Engineer: How does a nanobody grip a site where greasy helix faces and aromatic loop residues lie among charges of both signs? The target is a bacterial DUF2203 domain-containing protein.

Target sequence: MGELIQILQRKRFSLAEAESLLPVIRRITQEAVQDFLILEEKLKRHQHAPDQWKEIEEEIAGVLNHWSEKIFKLGCQPKGIWLVDFDNGKGYYCWRYGDEGIDYFHGYHEGFAGRTAIRR

Starting nanobody: EVQLVESGGGLVQPGGSLRLSCAASGFLVSVLQKAWFRQAPGKEREFVAESFITGLANYGASVVGRFTMSRDDSKNTVYLQMNSLRAEDTAVYYCAAEEFSRGGNYYDYWGQGTLVTVSS

Predicted complex (target, then binder):
Amino acid sequence: MGELIQILQRKRFSLAEAESLLPVIRRITQEAVQDFLILEEKLKRHQHAPDQWKEIEEEIAGVLNHWSEKIFKLGCQPKGIWLVDFDNGKGYYCWRYGDEGIDYFHGYHEGFAGRTAIRR
Amino acid sequence: EVQLVESGGGLVQPGGSLRLSCAASGFLVSVLQKAWFRQAPGKEREFVAESFITGLANYGASVVGRFTMSRDDSKNTVYLQMNSLRAEDTAVYYCAAEEFSRGGNYYDYWGQGTLVTVSS
């Protein structure tokens, strides 16, 4: 019981812990990106059939929700397309698909646009 | 092509409540990250809240605990419930949405704003 409670309450990462998890997060995100690109292409093919846009948008939301569930299970916070935050007790280390590593940080109340580079 | 229209602003007494709405339209607007910003006379635009399709939200330090952002993606509408209003909450409130691109989580689409005045 105590171990399970501690696992369910795990919310803090060092930079090293976040970096060690990044390969899994990158793979999960790449799979979601692939699914998204298929749906984006489908939506483009139907650009003149707006009666079909809502259904395709719902499928896209499904891909995003599925991705976010996997990221949540790792103790991370999925924030935007394709952004993952790692709570470090003072704010978030953040990674977005396409970043080479976990190179940015932002405070709890600054939003993504306020992120700054981590000095190493 | 993304358009955002705010409504619900007005005059309210300190300690009061107000609910702002932002109706969104355009391509893929239902899955875009959306936010509220505000600008008081003579001040820089201030981050208020952002809401992700995942259901997570992030709040500015000056409003956390008092304001709640929510989404109704079936209506392409986001809301800002503002409680315990103070004189310093007086501002024009802007709804914003991200550009759907791989380049970043930046807010490129903006509404024209709705005025909230908190005064005795």
């Amino acid at each position: 019981m105590g171990e399970l409670i501690q696992i369910l309450q795990r919310k803090r990462f060092s930079l090293a812990e976040a970096e060690s998890l990044l390969p899994v997060i990158r793979r999960i995100t790449q799979e979601a990106v692939q699914d998204f690109l298929i749906l984006e292409e489908k939506l483009k093919r139907h650009q003149h059939a707006p009666d079909q846009w809502k259904e395709i948008e719902e499928e896209i939301a499904g891909v995003l929700n599925h991705w976010s569930e996997k990221i949540f299970k790792l103790g991370c916070q999925p924030k935007g397309i394709w952004l993952v935050d790692f709570d470090n007790g003072k704010g978030y280390y953040c990674w977005r698909y396409g970043d080479e590593g976990i190179d940015y940080f932002h405070g709890y109340h600054e939003g993504f646009a306020g992120r700054t580079a981590i000095r190493r | 092509e993304v358009q955002l229209v705010e409504s619900g602003g007005g005059l309210v007494q300190p300690g009061g409540s107000l609910r702002l709405s932002c109706a969104a339209s355009g391509f893929l607007v239902s899955v875009l990250q959306k936010a509220w910003f505000r600008q008081a006379p003579g001040k820089e635009r201030e981050f208020v809240a952002e809401s992700f399709i995942t259901g997570l939200a992030n709040y500015g330090a000056s409003v956390v605990g008092r304001f709640t952002m929510s989404r109704d993606d079936s209506k392409n509408t986001v809301y800002l419930q503002m409680n315990s209003l103070r004189a310093e909450d007086t501002a024009v409130y802007y709804c914003a949405a991200e550009e759907f691109s791989r380049g970043g989580n930046y807010y490129d689409y903006w509404g024209q704003g709705t005025l909230v005045t908190v005064s005795s």

Analyst: Every structure and outcome here is a computational prediction, and none comes from an assay. Numbering is sequential along each chain, without an antibody scheme. Each round mutates the incumbent, the best binder so far, and is compared with it.

Engineer: What does I53->V do in CDR2?

Analyst: Predicted binding is improved, and V53 is kept. Isoleucine rests against target A61 and L64, whereas the shorter valine only grazes target N65. Binder F47 and E50 now reach target G111, and E50 hydrogen-bonds to the backbone of target F112. Removing a carbon may let the nanobody settle closer to that loop.

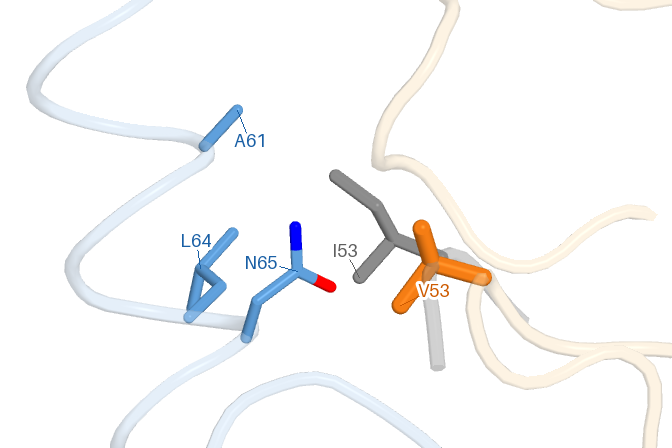
I53->V near target A61, L64 and N65, with the old side chain gray, the new orange and the target's residues blue. Dashes in these pictures mark polar contacts in a single prediction; the text follows the consensus of the predictions, so the two can differ.

Engineer: And next door, F52->L?

Analyst: Computed binding drops sharply, so F52 stays. Its ring lies along target P78, K79, G80 and I81. With leucine there is no reliable placement of the binder, and thus no new contacts to explain the loss.

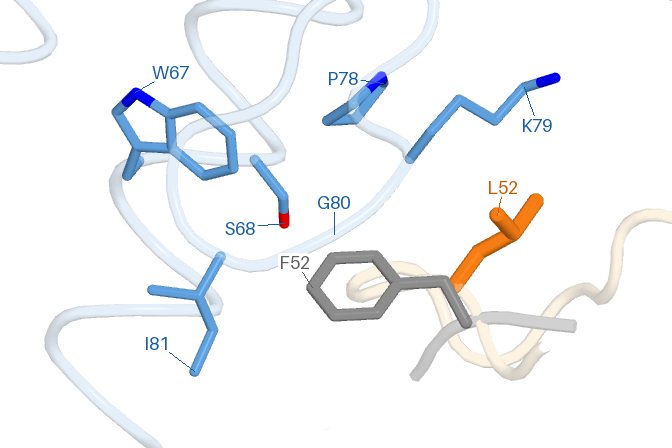
F52->L beside target P78, K79, G80 and I81.

Engineer: What about V31->F in CDR1 with N58->E in CDR2?

Analyst: The calculation favors the pair, and both carry forward. F31 retains valine's contacts with target A61 and L64 and extends along the helix to E57 and I60. E58 turns a hydrogen bond with target K79 into a salt bridge and hydrogen-bonds to target H106, though the target's acidic D85 is close. Broader packing or charge pairing could be responsible.

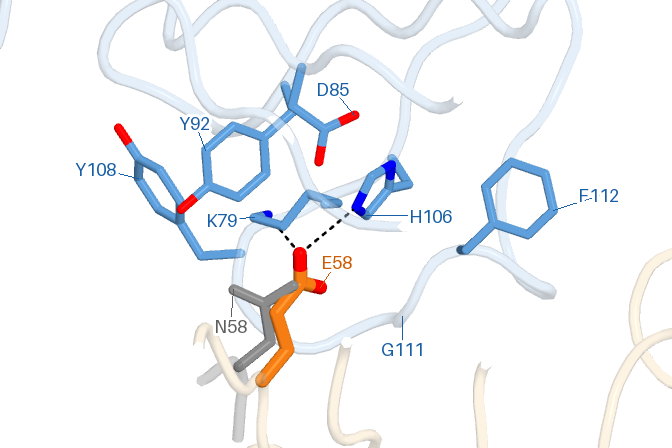
N58->E among target K79, D85 and H106.

Engineer: How do F27->T in CDR1 and G103->I in CDR3 fare?

Analyst: Predicted binding is essentially unchanged, and neither is adopted. F27 covers target L43 and K44, while threonine just brushes L43. I103 skims target Y97 where glycine has no stable partner, and the backbone of binder G104 gains a hydrogen bond to target R96. Losses and gains may cancel.

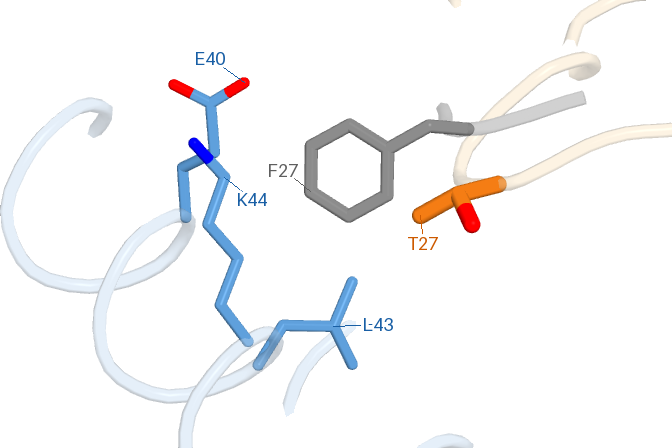
F27->T near target E40, L43 and K44.

Engineer: What about L28->P in CDR1 with L56->F in CDR2?

Analyst: They are predicted to be deleterious and are dropped. Position 28 keeps target L43 but trades E40 for W53 and E57, while position 56 spreads from target K79 onto Q77 and P78. However, binder F47 and A61 lose target H109, so the added packing may come at a cost elsewhere.

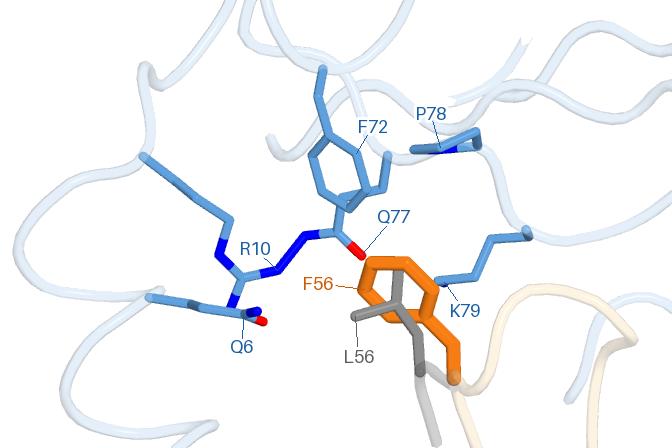
L56->F beside target Q77, P78 and K79.

Engineer: And F27->Y with E58->R?

Analyst: The calculation strongly disfavors them and yields no trustworthy complex, so the incumbent stands. Arginine puts a positive charge where glutamate pairs with target K79, making repulsion plausible. The added hydroxyl near target L43 and K44 could also contribute.

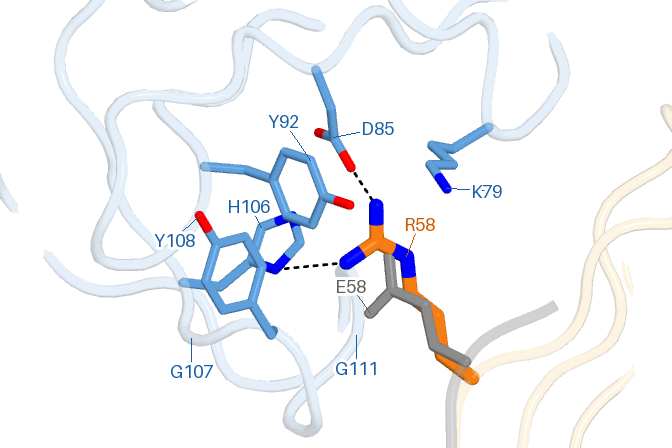
E58->R near target K79, D85 and H106.

Engineer: What happens with L28->I, F52->L and L56->P?

Analyst: Predicted binding is greatly reduced, and none is kept. I28 adds target F36 to E40 and L43, and L52 still meets target K79, but P56 loses that lysine. Binder E50, V53 and T54 also shed contacts, suggesting a disturbed CDR2, perhaps from proline's constrained backbone.

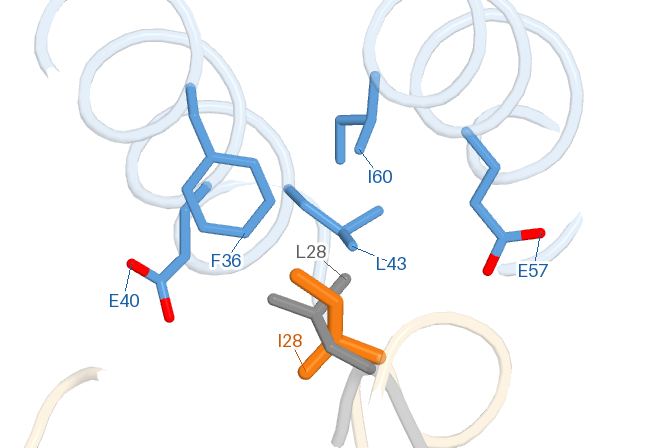
L28->I beside target F36, E40 and L43.

Engineer: How about E50->T in CDR2 with R102->L in CDR3?

Analyst: Computed binding goes down, leaving the incumbent in place. Threonine gives up glutamate's packing against target G111 and F112 and its hydrogen bond to the F112 backbone, probably for lack of reach. L102 finds target Y97 where arginine has no lasting contact, but binder T54 and E58 each lose a hydrogen bond.

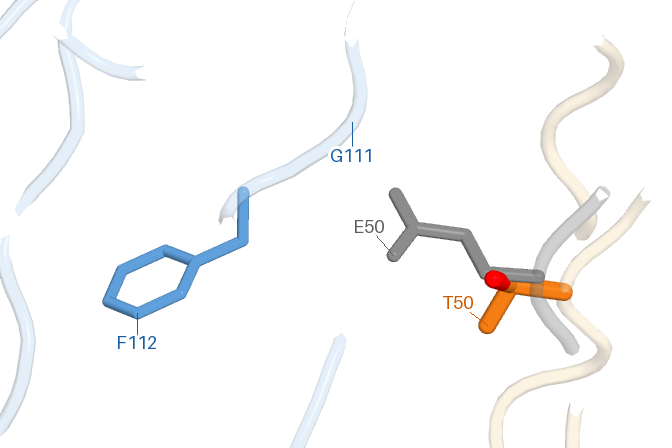
E50->T near target G111 and F112.

Engineer: And R102->L paired with Y106->L, also in CDR3?

Analyst: This pair is predicted to be neutral and is not retained. L102 again meets target Y97, while position 106 loses only a glancing touch on target F112. Since both rounds share R102->L, the previous loss more likely comes from E50->T.

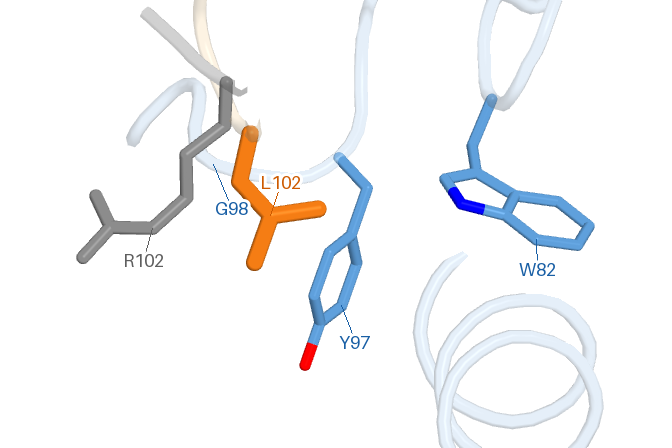
R102->L near target W82, Y97 and G98.

Engineer: What of S30->K in CDR1, together with F52->L and Y106->F?

Analyst: Computed binding goes up, and all three enter the incumbent. K30 forms a salt bridge with target E57, where serine has no steady partner. Lacking tyrosine's hydroxyl, F106 goes from grazing target F112 to nestling among L83, R96, F112, A113 and R115, perhaps because it is easier to bury. L52 keeps target K79, and binder V53 gains a backbone-to-backbone hydrogen bond with that lysine. No mutation earns sole credit, and the earlier cost of F52->L apparently depends on its surroundings.

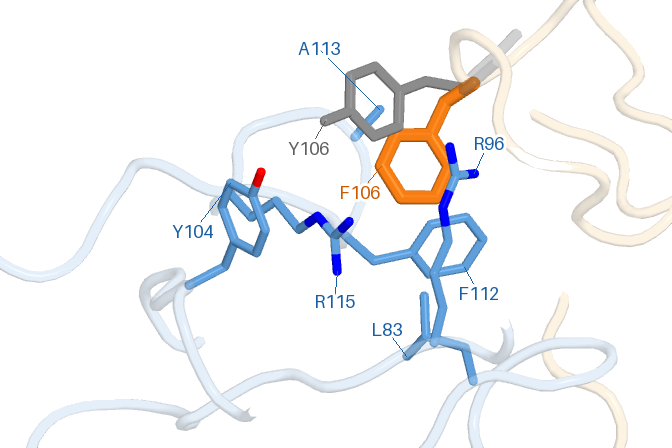
Y106->F among target L83, R96, F112, A113 and R115.

Engineer: What does Y59->A do in CDR2?

Analyst: It is predicted to be severely deleterious, so tyrosine remains. The backbone hydrogen bond to target H109 survives, so direct contacts do not explain this. Binder Q33, E50 and V53 lose packing, hinting that the ring supports the nanobody's own shape.

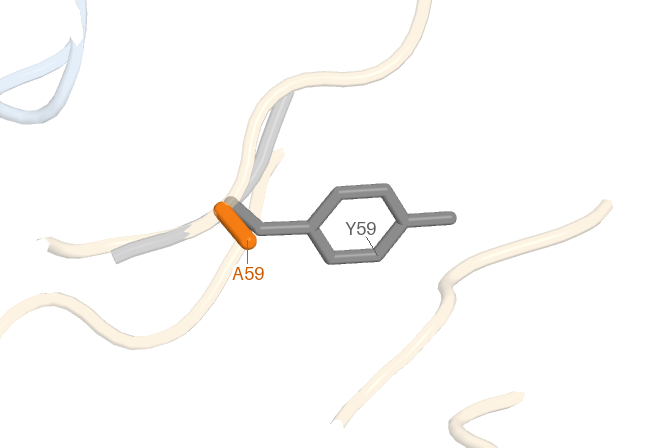
Y59->A, with no target residue close enough to be drawn.

Engineer: And F106->Y with Y107->I in CDR3?

Analyst: Predicted binding is reduced, and both are discarded. Y106 leaves the whole patch that phenylalanine occupies, and I107 loses tyrosine's contacts with target F112 and A113. That fits a penalty for burying a hydroxyl, though losing the neighboring ring may matter as much.

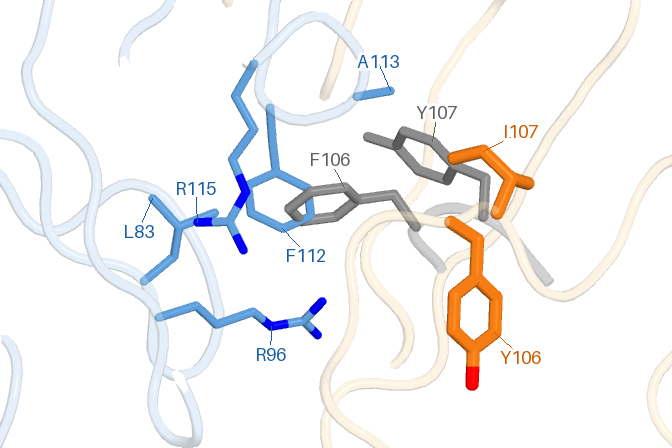
F106->Y and Y107->I near target L83, R96, F112 and A113.

Engineer: How do Q33->D in CDR1 and S101->L in CDR3 fare?

Analyst: Computed binding falls steeply, and the incumbent holds. D33 swaps glutamine's packing against target G80 and F112 for a hydrogen bond to the I81 backbone. Unlike serine, L101 reaches target V33, L37 and W82, but binder E50 and V53 lose contacts. Burying a carboxylate in these nonpolar surroundings may outweigh the new packing.

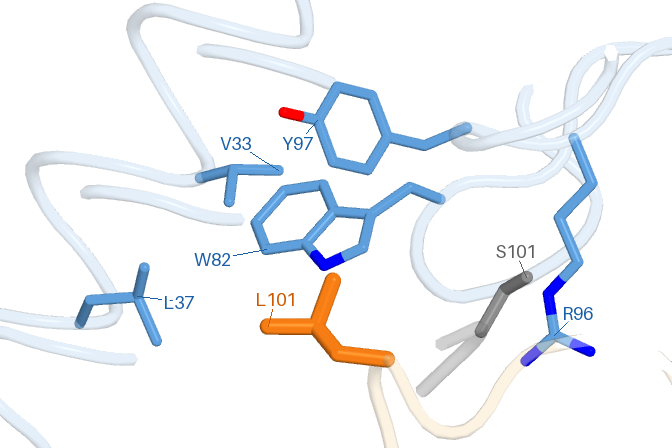
S101->L beside target V33, L37 and W82.

Engineer: What about F100->S, S101->N and G103->P, all in CDR3?

Analyst: They are disfavored by the calculation and set aside. F100 contacts target F36, I81 and W82, of which serine keeps only I81. The S100 backbone hydrogen-bonds to target R96 and N101 to target W82, while P103 loses glycine's faint touch on R96. Polar bonds seem a poor substitute for the ring, although proline may also reshape the loop.

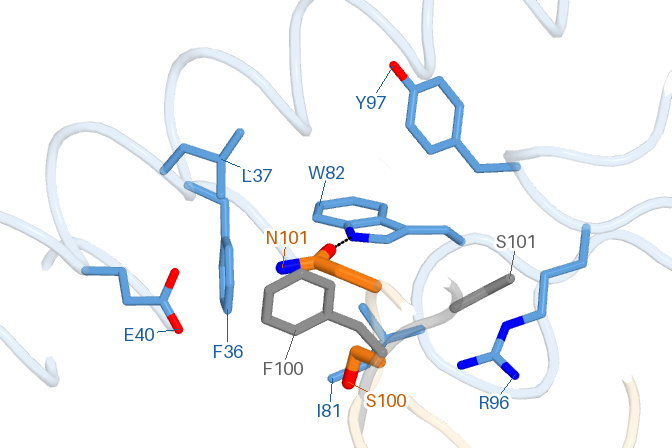
F100->S and S101->N near target F36, I81, W82 and R96.

Engineer: And L28->F, Y59->R and F100->V?

Analyst: Predicted binding is much reduced, so none carries forward. F28 adds target F36, R59 exchanges the bond to target H109 for contact with F72, and V100 holds only target I81. The binder shifts on the target and its K30 leaves target E57, so blame is hard to assign.

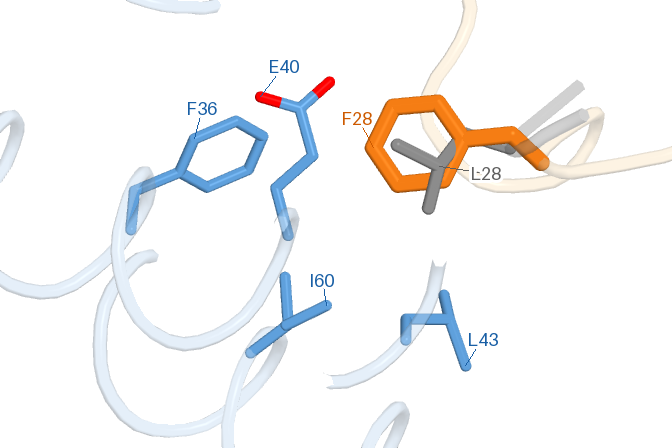
L28->F beside target F36, E40 and L43.

Engineer: What do F27->S, L28->G and Q33->Y do in CDR1?

Analyst: They are heavily disfavored by the calculation and rejected, with no dependable bound arrangement. Presumably the small residues forfeit packing against target E40, L43 and K44, while tyrosine may crowd target G80 and F112.

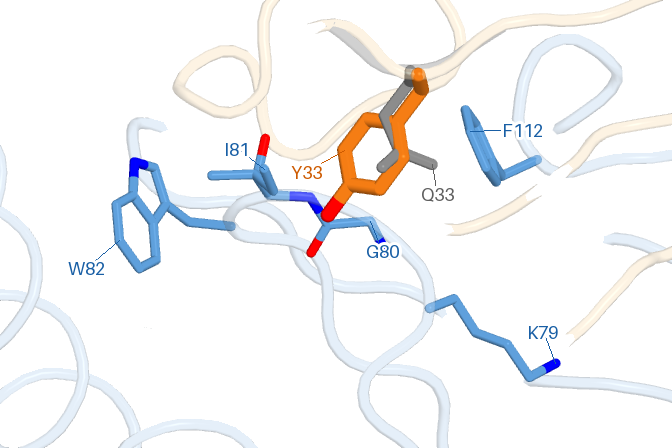
Q33->Y, laid onto the earlier design's pose, near target G80, I81 and F112.

Engineer: Which design is best overall?

Analyst: The one carrying S30->K, V31->F, F52->L, I53->V, N58->E and Y106->F. Its predicted binding is greatly improved over the start, and its interface is modelled with confidence.

Final sequence: EVQLVESGGGLVQPGGSLRLSCAASGFLVKFLQKAWFRQAPGKEREFVAESLVTGLAEYGASVVGRFTMSRDDSKNTVYLQMNSLRAEDTAVYYCAAEEFSRGGNFYDYWGQGTLVTVSS

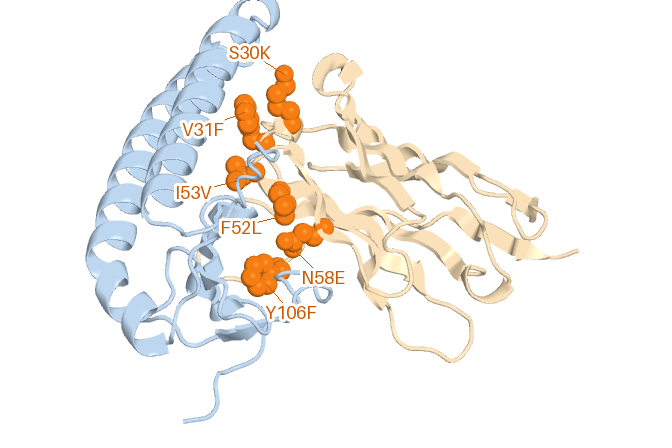
The whole final complex, with the target pale blue, the binder pale orange and side chains that differ from the start as orange spheres.

Engineer: So what does this target want from a binder?

Analyst: The predictions favor nonpolar rings on three patches: binder F31 on target I60, A61 and L64, binder F100 on target F36, I81 and W82, and binder F106, alongside Y107, around target F112. They also favor complementary charges, with binder K30 facing target E57 and binder E58 facing target K79. In CDR2 they prefer a compact V53, an E50 long enough to reach the target backbone, and tyrosine at 59, while leucine at 52 is acceptable only in some contexts.

Designs with a positive charge at binder position 58, aspartate or tyrosine at 33, a small residue at 100 or the loop prolines tried here are all disfavored. Most of these preferences come from combined mutations, so they remain inferences.